Q: The target is ribosomal silencing factor RsfS, from the Cyanobacteriota/Melainabacteria group.

Target sequence: MRTKVSTEKIVEAVIAAAEAKQAVDLVMVDVRKNSAVTDYIVICSGESTPQIRAIEKAVDDELRKKNIKQFRWEGVTGSGWVILDLGSIVVHVMDESERKYYNLEGLWGKDAIIYHY

Starting minibinder: GKSGIASLLIFLARRVYSRMNKKLTEETKKKLLSIVEEAKANEDNAEIIDKLMKILLEIIKKIQQ

Co-folded model of the target and the binder:
Amino acid sequence: MRTKVSTEKIVEAVIAAAEAKQAVDLVMVDVRKNSAVTDYIVICSGESTPQIRAIEKAVDDELRKKNIKQFRWEGVTGSGWVILDLGSIVVHVMDESERKYYNLEGLWGKDAIIYHY
Amino acid sequence: GKSGIASLLIFLARRVYSRMNKKLTEETKKKLLSIVEEAKANEDNAEIIDKLMKILLEIIKKIQQ
């Protein structure tokens, strides 16, 4: 009988995968207190399309290791913004210009807890 | 670029609608559906898609309060 992987362990794996690919400005936002949409948001940047693709693949590999098979990245890697919706976790991988332009970190208010890596 | 943002806009608007449906006002529900339809009609118009994304993000910010 398989043990279910906790949300926090999945967040840790996503963070580790992004770090391994040199993701820039990697943050996790704990929104459990002020959002009904998700529990955790991971935001990071790649400096190039190949790096964003590498981050996607590293995250994919970690999810498969944890026997998580039903997920899909949304967006086009070359556009500079892709999203992975894992339900309780939403992952944003953005180039720096798109991230600054849309100001995703500014959405969650003062009650959200932001962890920087 | 902005040309690939339309699919994300549609995805995010639908996600907010489905996850918050019972908590959203009828006005906000209509606005989210309008954003989806306008995004579909203007997929290759970066200026319109960008404007719609900013509107969506403001909606998200307000419902977090």

Every structure and outcome here is a prediction, and none comes from measurement.

True or false: the binder's K2E mutant binds less tightly than the starting design, our first template.

A: True, it is predicted to bind far less tightly. In the template, K2 on helix 1 only grazes the target's E98 and Y102. Glutamate would bring a negative charge near E98, so repulsion is plausible, but the mutant has no reliable placement to confirm it. K2 stays.

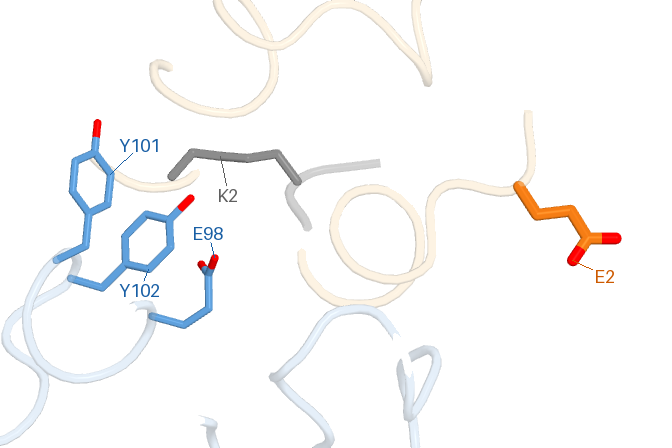
K2E overlaid on the template's pose, with the old side chain gray, the new one orange and target residues E98, Y101 and Y102 blue. The close-ups each come from a single predicted structure, whose polar contacts are dashed; the text counts only contacts that most of the models share.

Q: Categorise D50V: affinity-enhancing, affinity-reducing or affinity-neutral.

A: Strongly affinity-reducing, by prediction. D50, on helix 3, hydrogen-bonds to the target's Y101 and Y102 and rests against Y101. The mutant's binding mode is uncertain, but a valine side chain cannot accept hydrogen bonds, which may explain the loss.

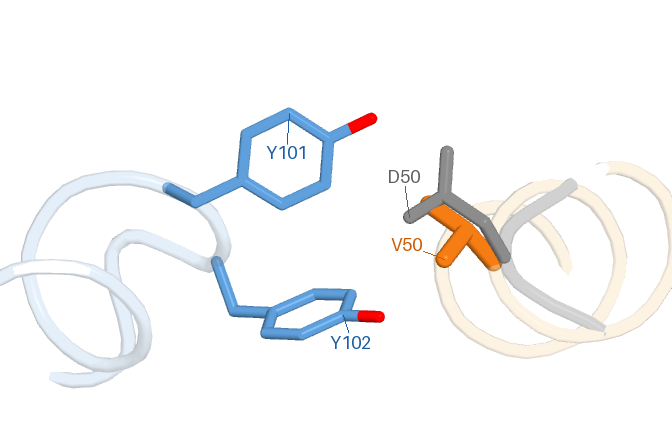
D50V overlaid on the template's pose, beside target Y101 and Y102.

Q: Can you tell me whether R19K with L57Q damages the interface?

A: Yes, predicted binding suffers badly. R19 on helix 1 touches target G87, while L57 on helix 3 lies against target Y102 and L107. No dependable complex emerges for the mutant. A polar amide probably suits that hydrophobic patch poorly, though either mutation could be responsible.

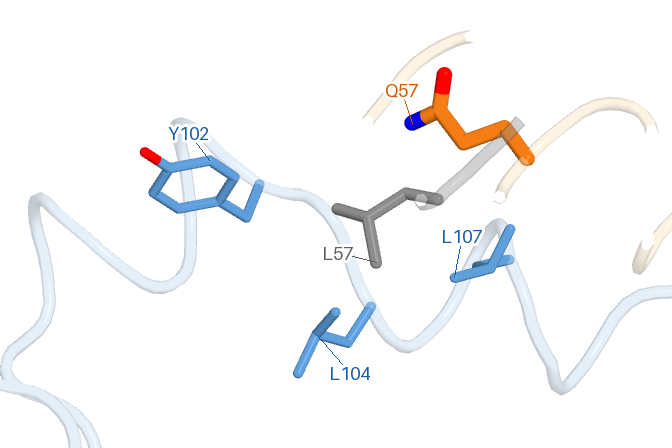
L57Q with target Y102, L104 and L107.

Q: Briefly: R19Q plus D50M, and binding?

A: The pair greatly impairs predicted binding and leaves the binder's position unresolved. Glutamine removes the charge near target G87, and methionine removes the carboxylate that bonds to target Y101 and Y102. That echoes D50V, but R19Q may contribute too.

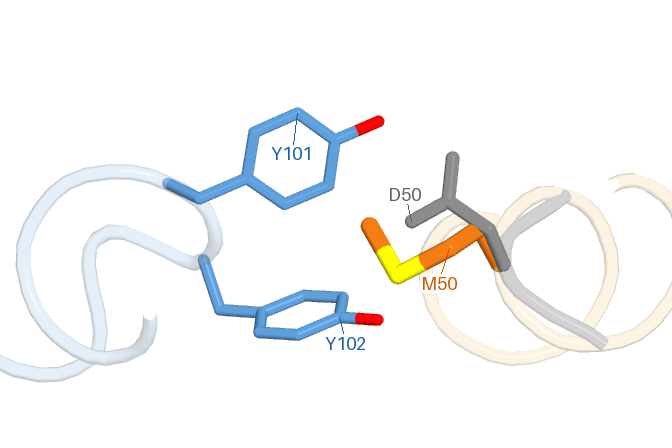
D50M overlaid on the template's pose, beside target Y101 and Y102.

Q: Is binding enhanced by Q64S?

A: Yes, it is predicted to be enhanced, and this mutant becomes the template. Q64, at the end of helix 3, hydrogen-bonds to target S35 and contacts both S35 and W108. Serine keeps only the W108 contact. A small side chain may fit this edge more easily, but the contacts alone do not explain the gain.

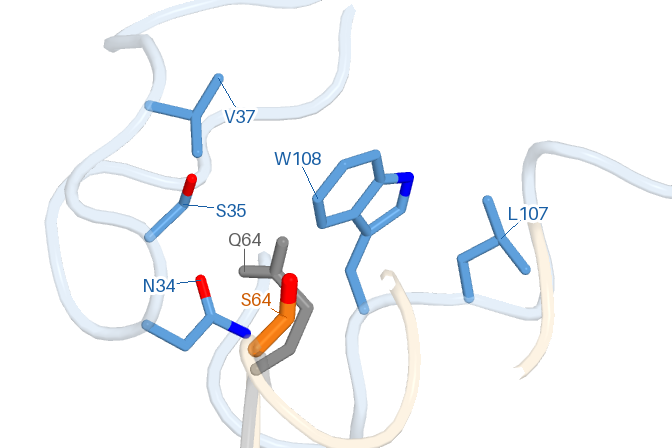
Q64S with target N34, S35, V37, L107 and W108.

Q: Rate L8V as positive, negative or null for affinity.

A: Strongly negative, as modelled. L8 on helix 1 nestles among the target's E74, G75, W81 and I83. Valine reaches only W81 and I83, and farther away the binder's D50 loses its hydrogen bond to target Y102. The shorter, beta-branched side chain may fill the site poorly and shift how the binder sits.

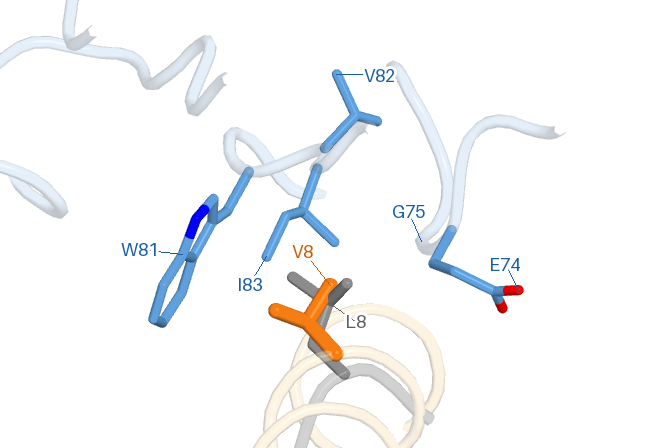
L8V with target E74, G75, W81 and I83.

Q: True or false: the mutant with R15K and K61F binds less tightly than the template.

A: True, its predicted binding is weaker. R15 on helix 1 forms a salt bridge with target D85 and hydrogen-bonds to the target backbone at V37 and G87. Lysine keeps the salt bridge but loses those backbone bonds. On helix 3, F61 touches target L107 just as K61 does. That makes R15K the likelier cause, although it is not isolated.

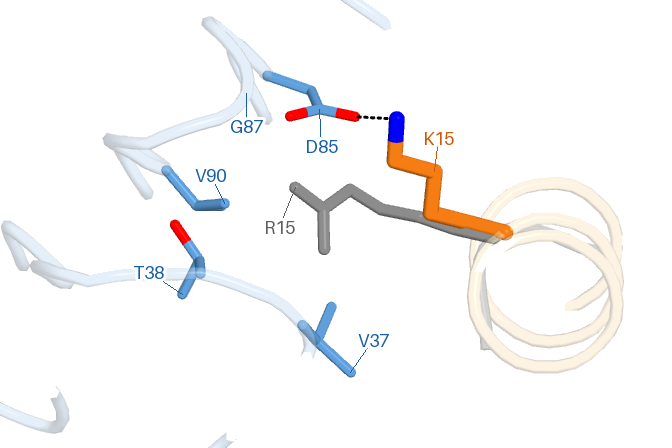
R15K with target V37, D85 and G87.

Q: How would you categorise F11Y: enhancing, reducing or neutral for affinity?

A: Sharply reducing, in the prediction. F11 on helix 1 lies against target E74 and D85. Tyrosine adds only a hydroxyl, which might crowd the site or be costly to bury. With no trustworthy structure for the mutant, the cause remains open.

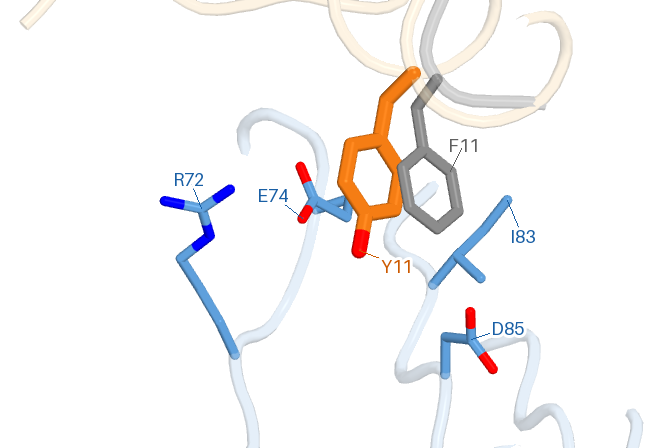
F11Y overlaid on the template's pose, with target R72, E74, I83 and D85.

Q: Does L8R damage the interface?

A: Yes, binding is expected to suffer. Arginine retains leucine's contacts with target E74, G75, W81 and I83, and adds hydrogen bonds to S79 and the W81 backbone. These contacts do not account for the decline. Perhaps partly burying a charge beside W81 and I83 costs more than the bonds repay.

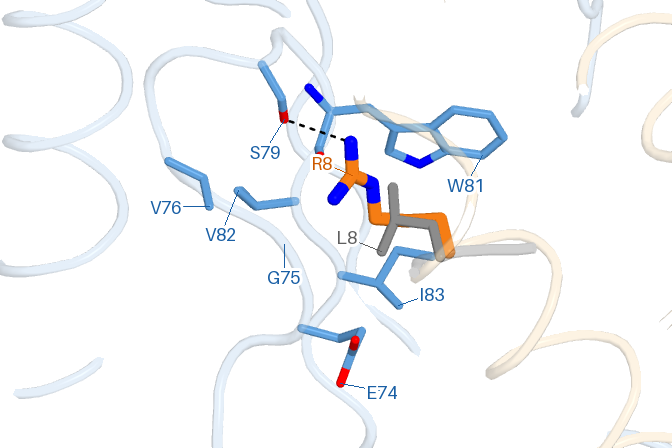
L8R with target E74, G75, S79, W81 and I83.

Q: In brief, what does R15Q do to binding?

A: It impairs predicted binding. Glutamine scarcely reaches target D85 and loses the backbone bonds to V37 and G87. The binder's R19 picks up a salt bridge with D85, but that apparently cannot replace the reach and hydrogen bonding of R15.

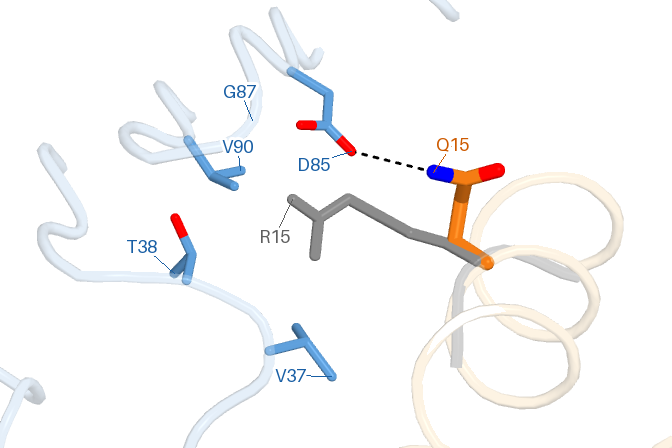
R15Q with target V37, D85 and G87.

Q: Is binding enhanced by R15F together with S64D?

A: No, computed binding is greatly diminished, with no convincing arrangement of the complex. Phenylalanine cannot make arginine's polar bonds to target D85, V37 and G87, while aspartate puts a charge where serine touches target W108. Either change could hurt, and the template still carries only Q64S.

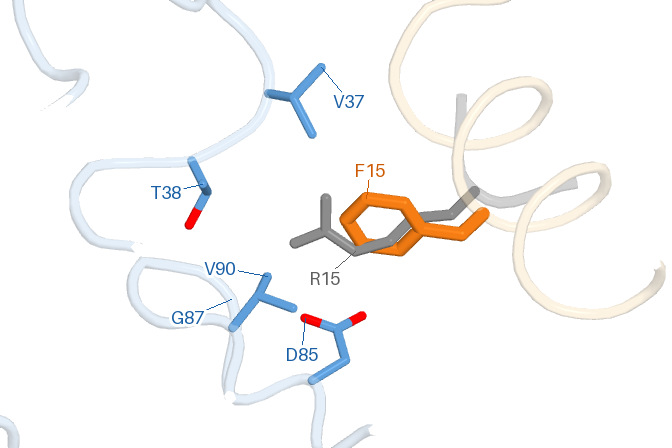
R15F with target V37, D85 and G87.

Q: Is I5H positive, negative or null for affinity?

A: Positive, by prediction, so it joins the template. I5 on helix 1 contacts only target W81. Histidine keeps that contact, extends to S79 and Y102, and hydrogen-bonds to E98. A ring with polar nitrogens seems well suited to this mixed aromatic and polar patch. The binder's R19 also gains a hydrogen bond to the backbone of target V37.

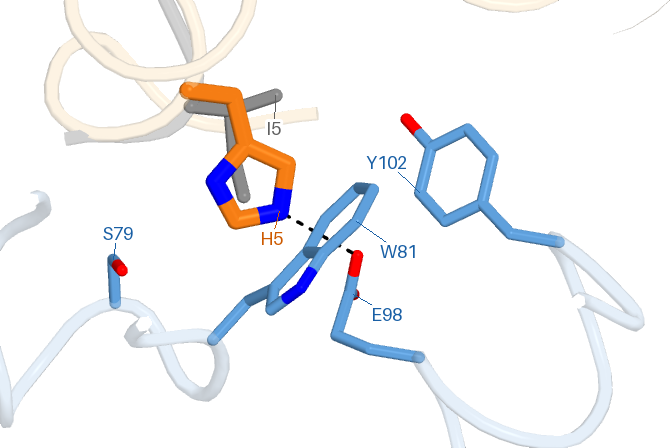
I5H with target S79, W81, E98 and Y102.

Q: True or false: S64E binds less tightly than this template.

A: True, it is modelled to bind less tightly. Where serine simply touches target W108, glutamate contacts and hydrogen-bonds to both S35 and W108. However, the binder's I60 loses its own contact with W108. Polar bonds at the edge may be a poor exchange for that hydrophobic packing.

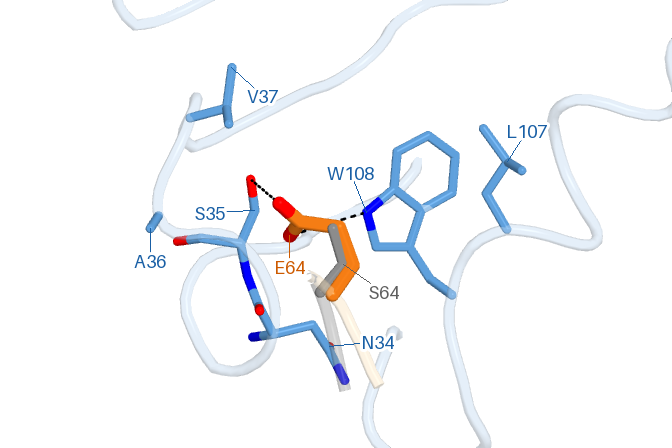
S64E with target S35, L107 and W108.

Q: Categorise L8E with R19A: affinity-enhancing, reducing or neutral.

A: Affinity-reducing, as computed. E8 still touches target G75, W81 and I83 but loses E74, whose like charge may repel it. A19 stays against target V37 without arginine's hydrogen bond to its backbone. The two effects cannot be separated.

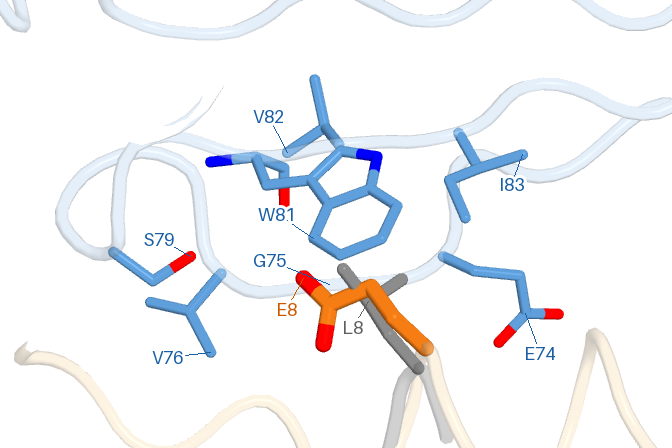
L8E with target E74, G75, W81 and I83.

Q: Can you say whether L57V damages the interface?

A: Yes, predicted binding suffers severely. In the current template, L57 sits against target Y102, L104 and L107. The mutant cannot be placed reliably, but valine is probably too short to span that patch, suggesting that hydrophobicity alone is not enough.

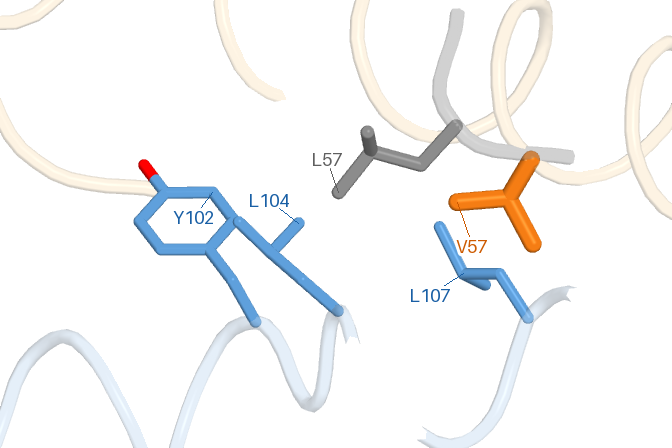
L57V with target Y102, L104 and L107.

Q: Briefly: R19E plus I60V, and binding?

A: They impair it heavily in the prediction, which settles on no clear complex. R19 bonds to the backbone of target V37, and I60 on helix 3 leans on target W108. Glutamate cannot donate that bond and brings negative charge toward target D85, while valine shortens the reach to W108. Both are plausible causes.

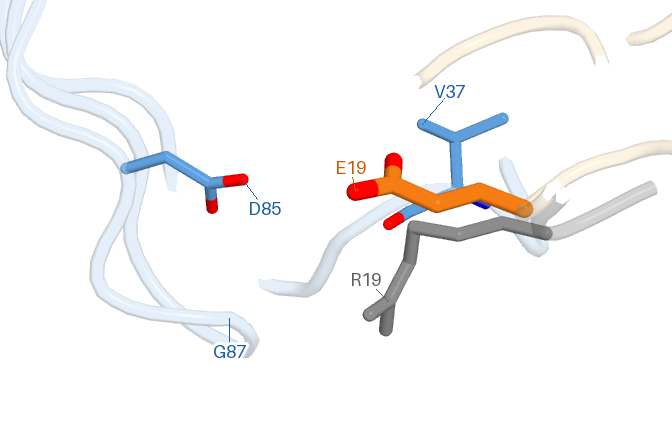
R19E overlaid on the template's pose, with target V37, D85 and G87.

Q: Do M20R and I63V together enhance binding?

A: No, predicted binding is much diminished. M20 on helix 1 covers target A36 and V37. Arginine keeps A36 and bonds to the S35 backbone but gives up V37, and the binder's H5 loses contact with target S79 and Y102. Position 63 on helix 3 only brushes target N34 before and after, so M20R is the stronger suspect, without being proven.

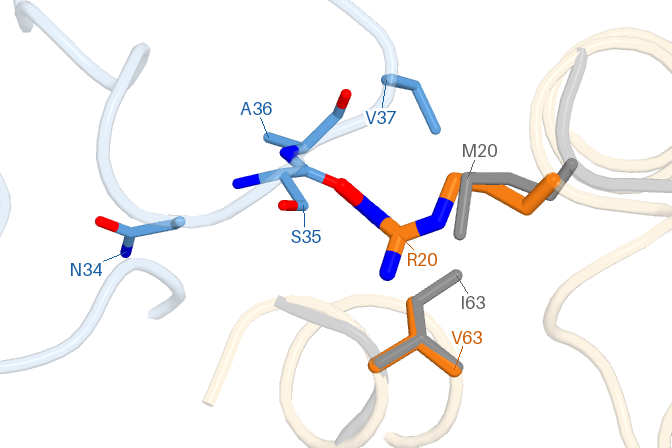
M20R and I63V with target N34, S35, A36 and V37.

Q: Rate R15L for affinity: positive, negative or null.

A: Strongly negative, by prediction. Leucine touches target V37 but makes neither the D85 salt bridge nor the backbone bonds. The binder's R19 takes up bonds to target D85 and G87, yet as with R15Q, its help does not appear to compensate.

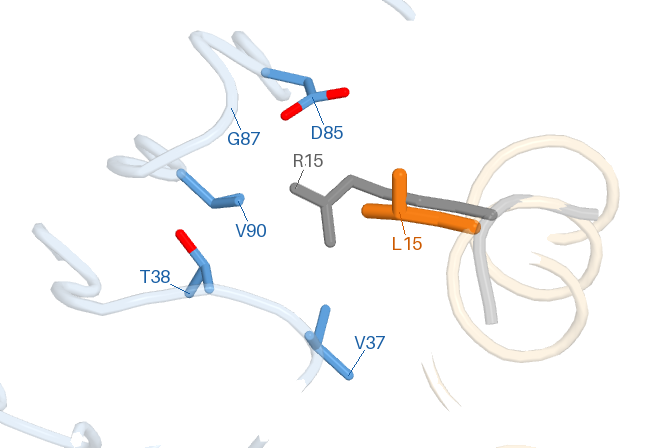
R15L with target V37, D85 and G87.

Q: True or false: the mutant with G4D and L8N binds less tightly than the template.

A: False; it is predicted to bind more tightly, and both mutations are kept. G4 on helix 1 hardly meets target V76 and S79, whereas aspartate rests against S79. N8 keeps the contact with target I83 and trades leucine's other packing for hydrogen bonds to the G75 and W81 backbone. A neutral amide of about leucine's size may satisfy those groups without burying a charge, though neither mutation can be credited alone. Elsewhere, the binder's K2 gains a salt bridge with target E98 and contact with Y101, and its I60 reaches target L107.

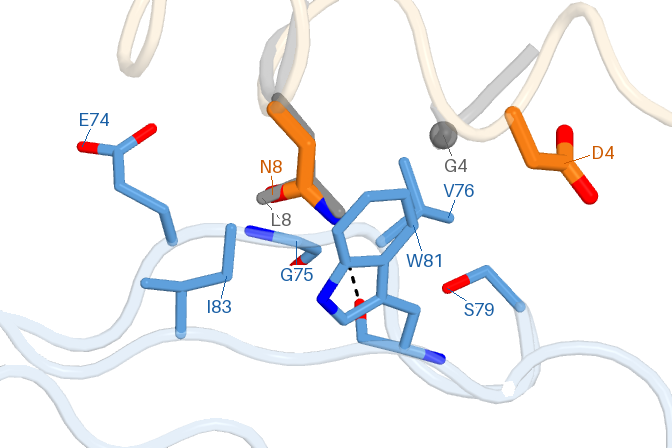
L8N and G4D with target E74, G75, V76, S79, W81 and I83.

Q: Which design is best overall?

A: The one carrying G4D, I5H, L8N and Q64S. It is predicted to bind far better than the starting design, with a confidently modelled interface.

Final sequence: GKSDHASNLIFLARRVYSRMNKKLTEETKKKLLSIVEEAKANEDNAEIIDKLMKILLEIIKKISQ

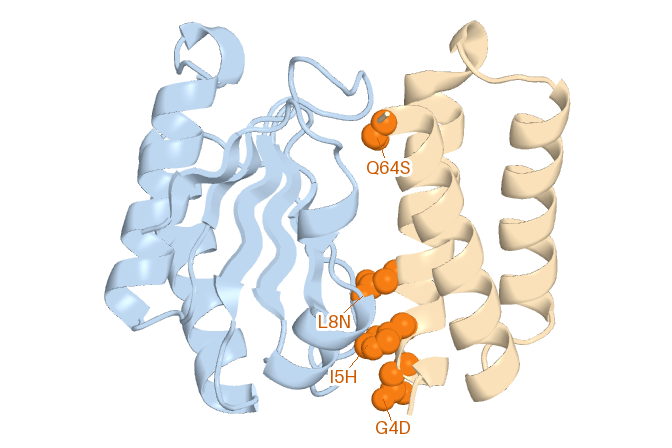
The whole final complex, with the target pale blue, the binder pale orange and side chains that differ from the start as orange spheres.

Q: What does this target want from a binder?

A: The predictions favor an interface carried by helices 1 and 3. On helix 1, they favor arginine at 15, which reaches target D85 and the V37 and G87 backbone together. Histidine at 5 suits target W81, E98 and Y102, with lysine at 2 also pairing with E98. Asparagine at 8, accompanied by aspartate at 4, bonds to the target backbone. The binder's F11, L12 and M20 supply nonpolar contact around target W81, I83, A36 and V37.

On helix 3, they favor aspartate at 50 for target Y101 and Y102, leucine at 57 for Y102, L104 and L107, and a small serine at 64 beside W108. The binder's I60 adds packing on L107 and W108.

They disfavor replacing the binder's R15 or D50, shortening positions 8 or 57 to valine, reversing the charge at 2, and placing tyrosine at 11 or a charge at 8 or 64. Extra hydrogen bonds are no guarantee: L8R and S64E both add them, and both lower predicted affinity.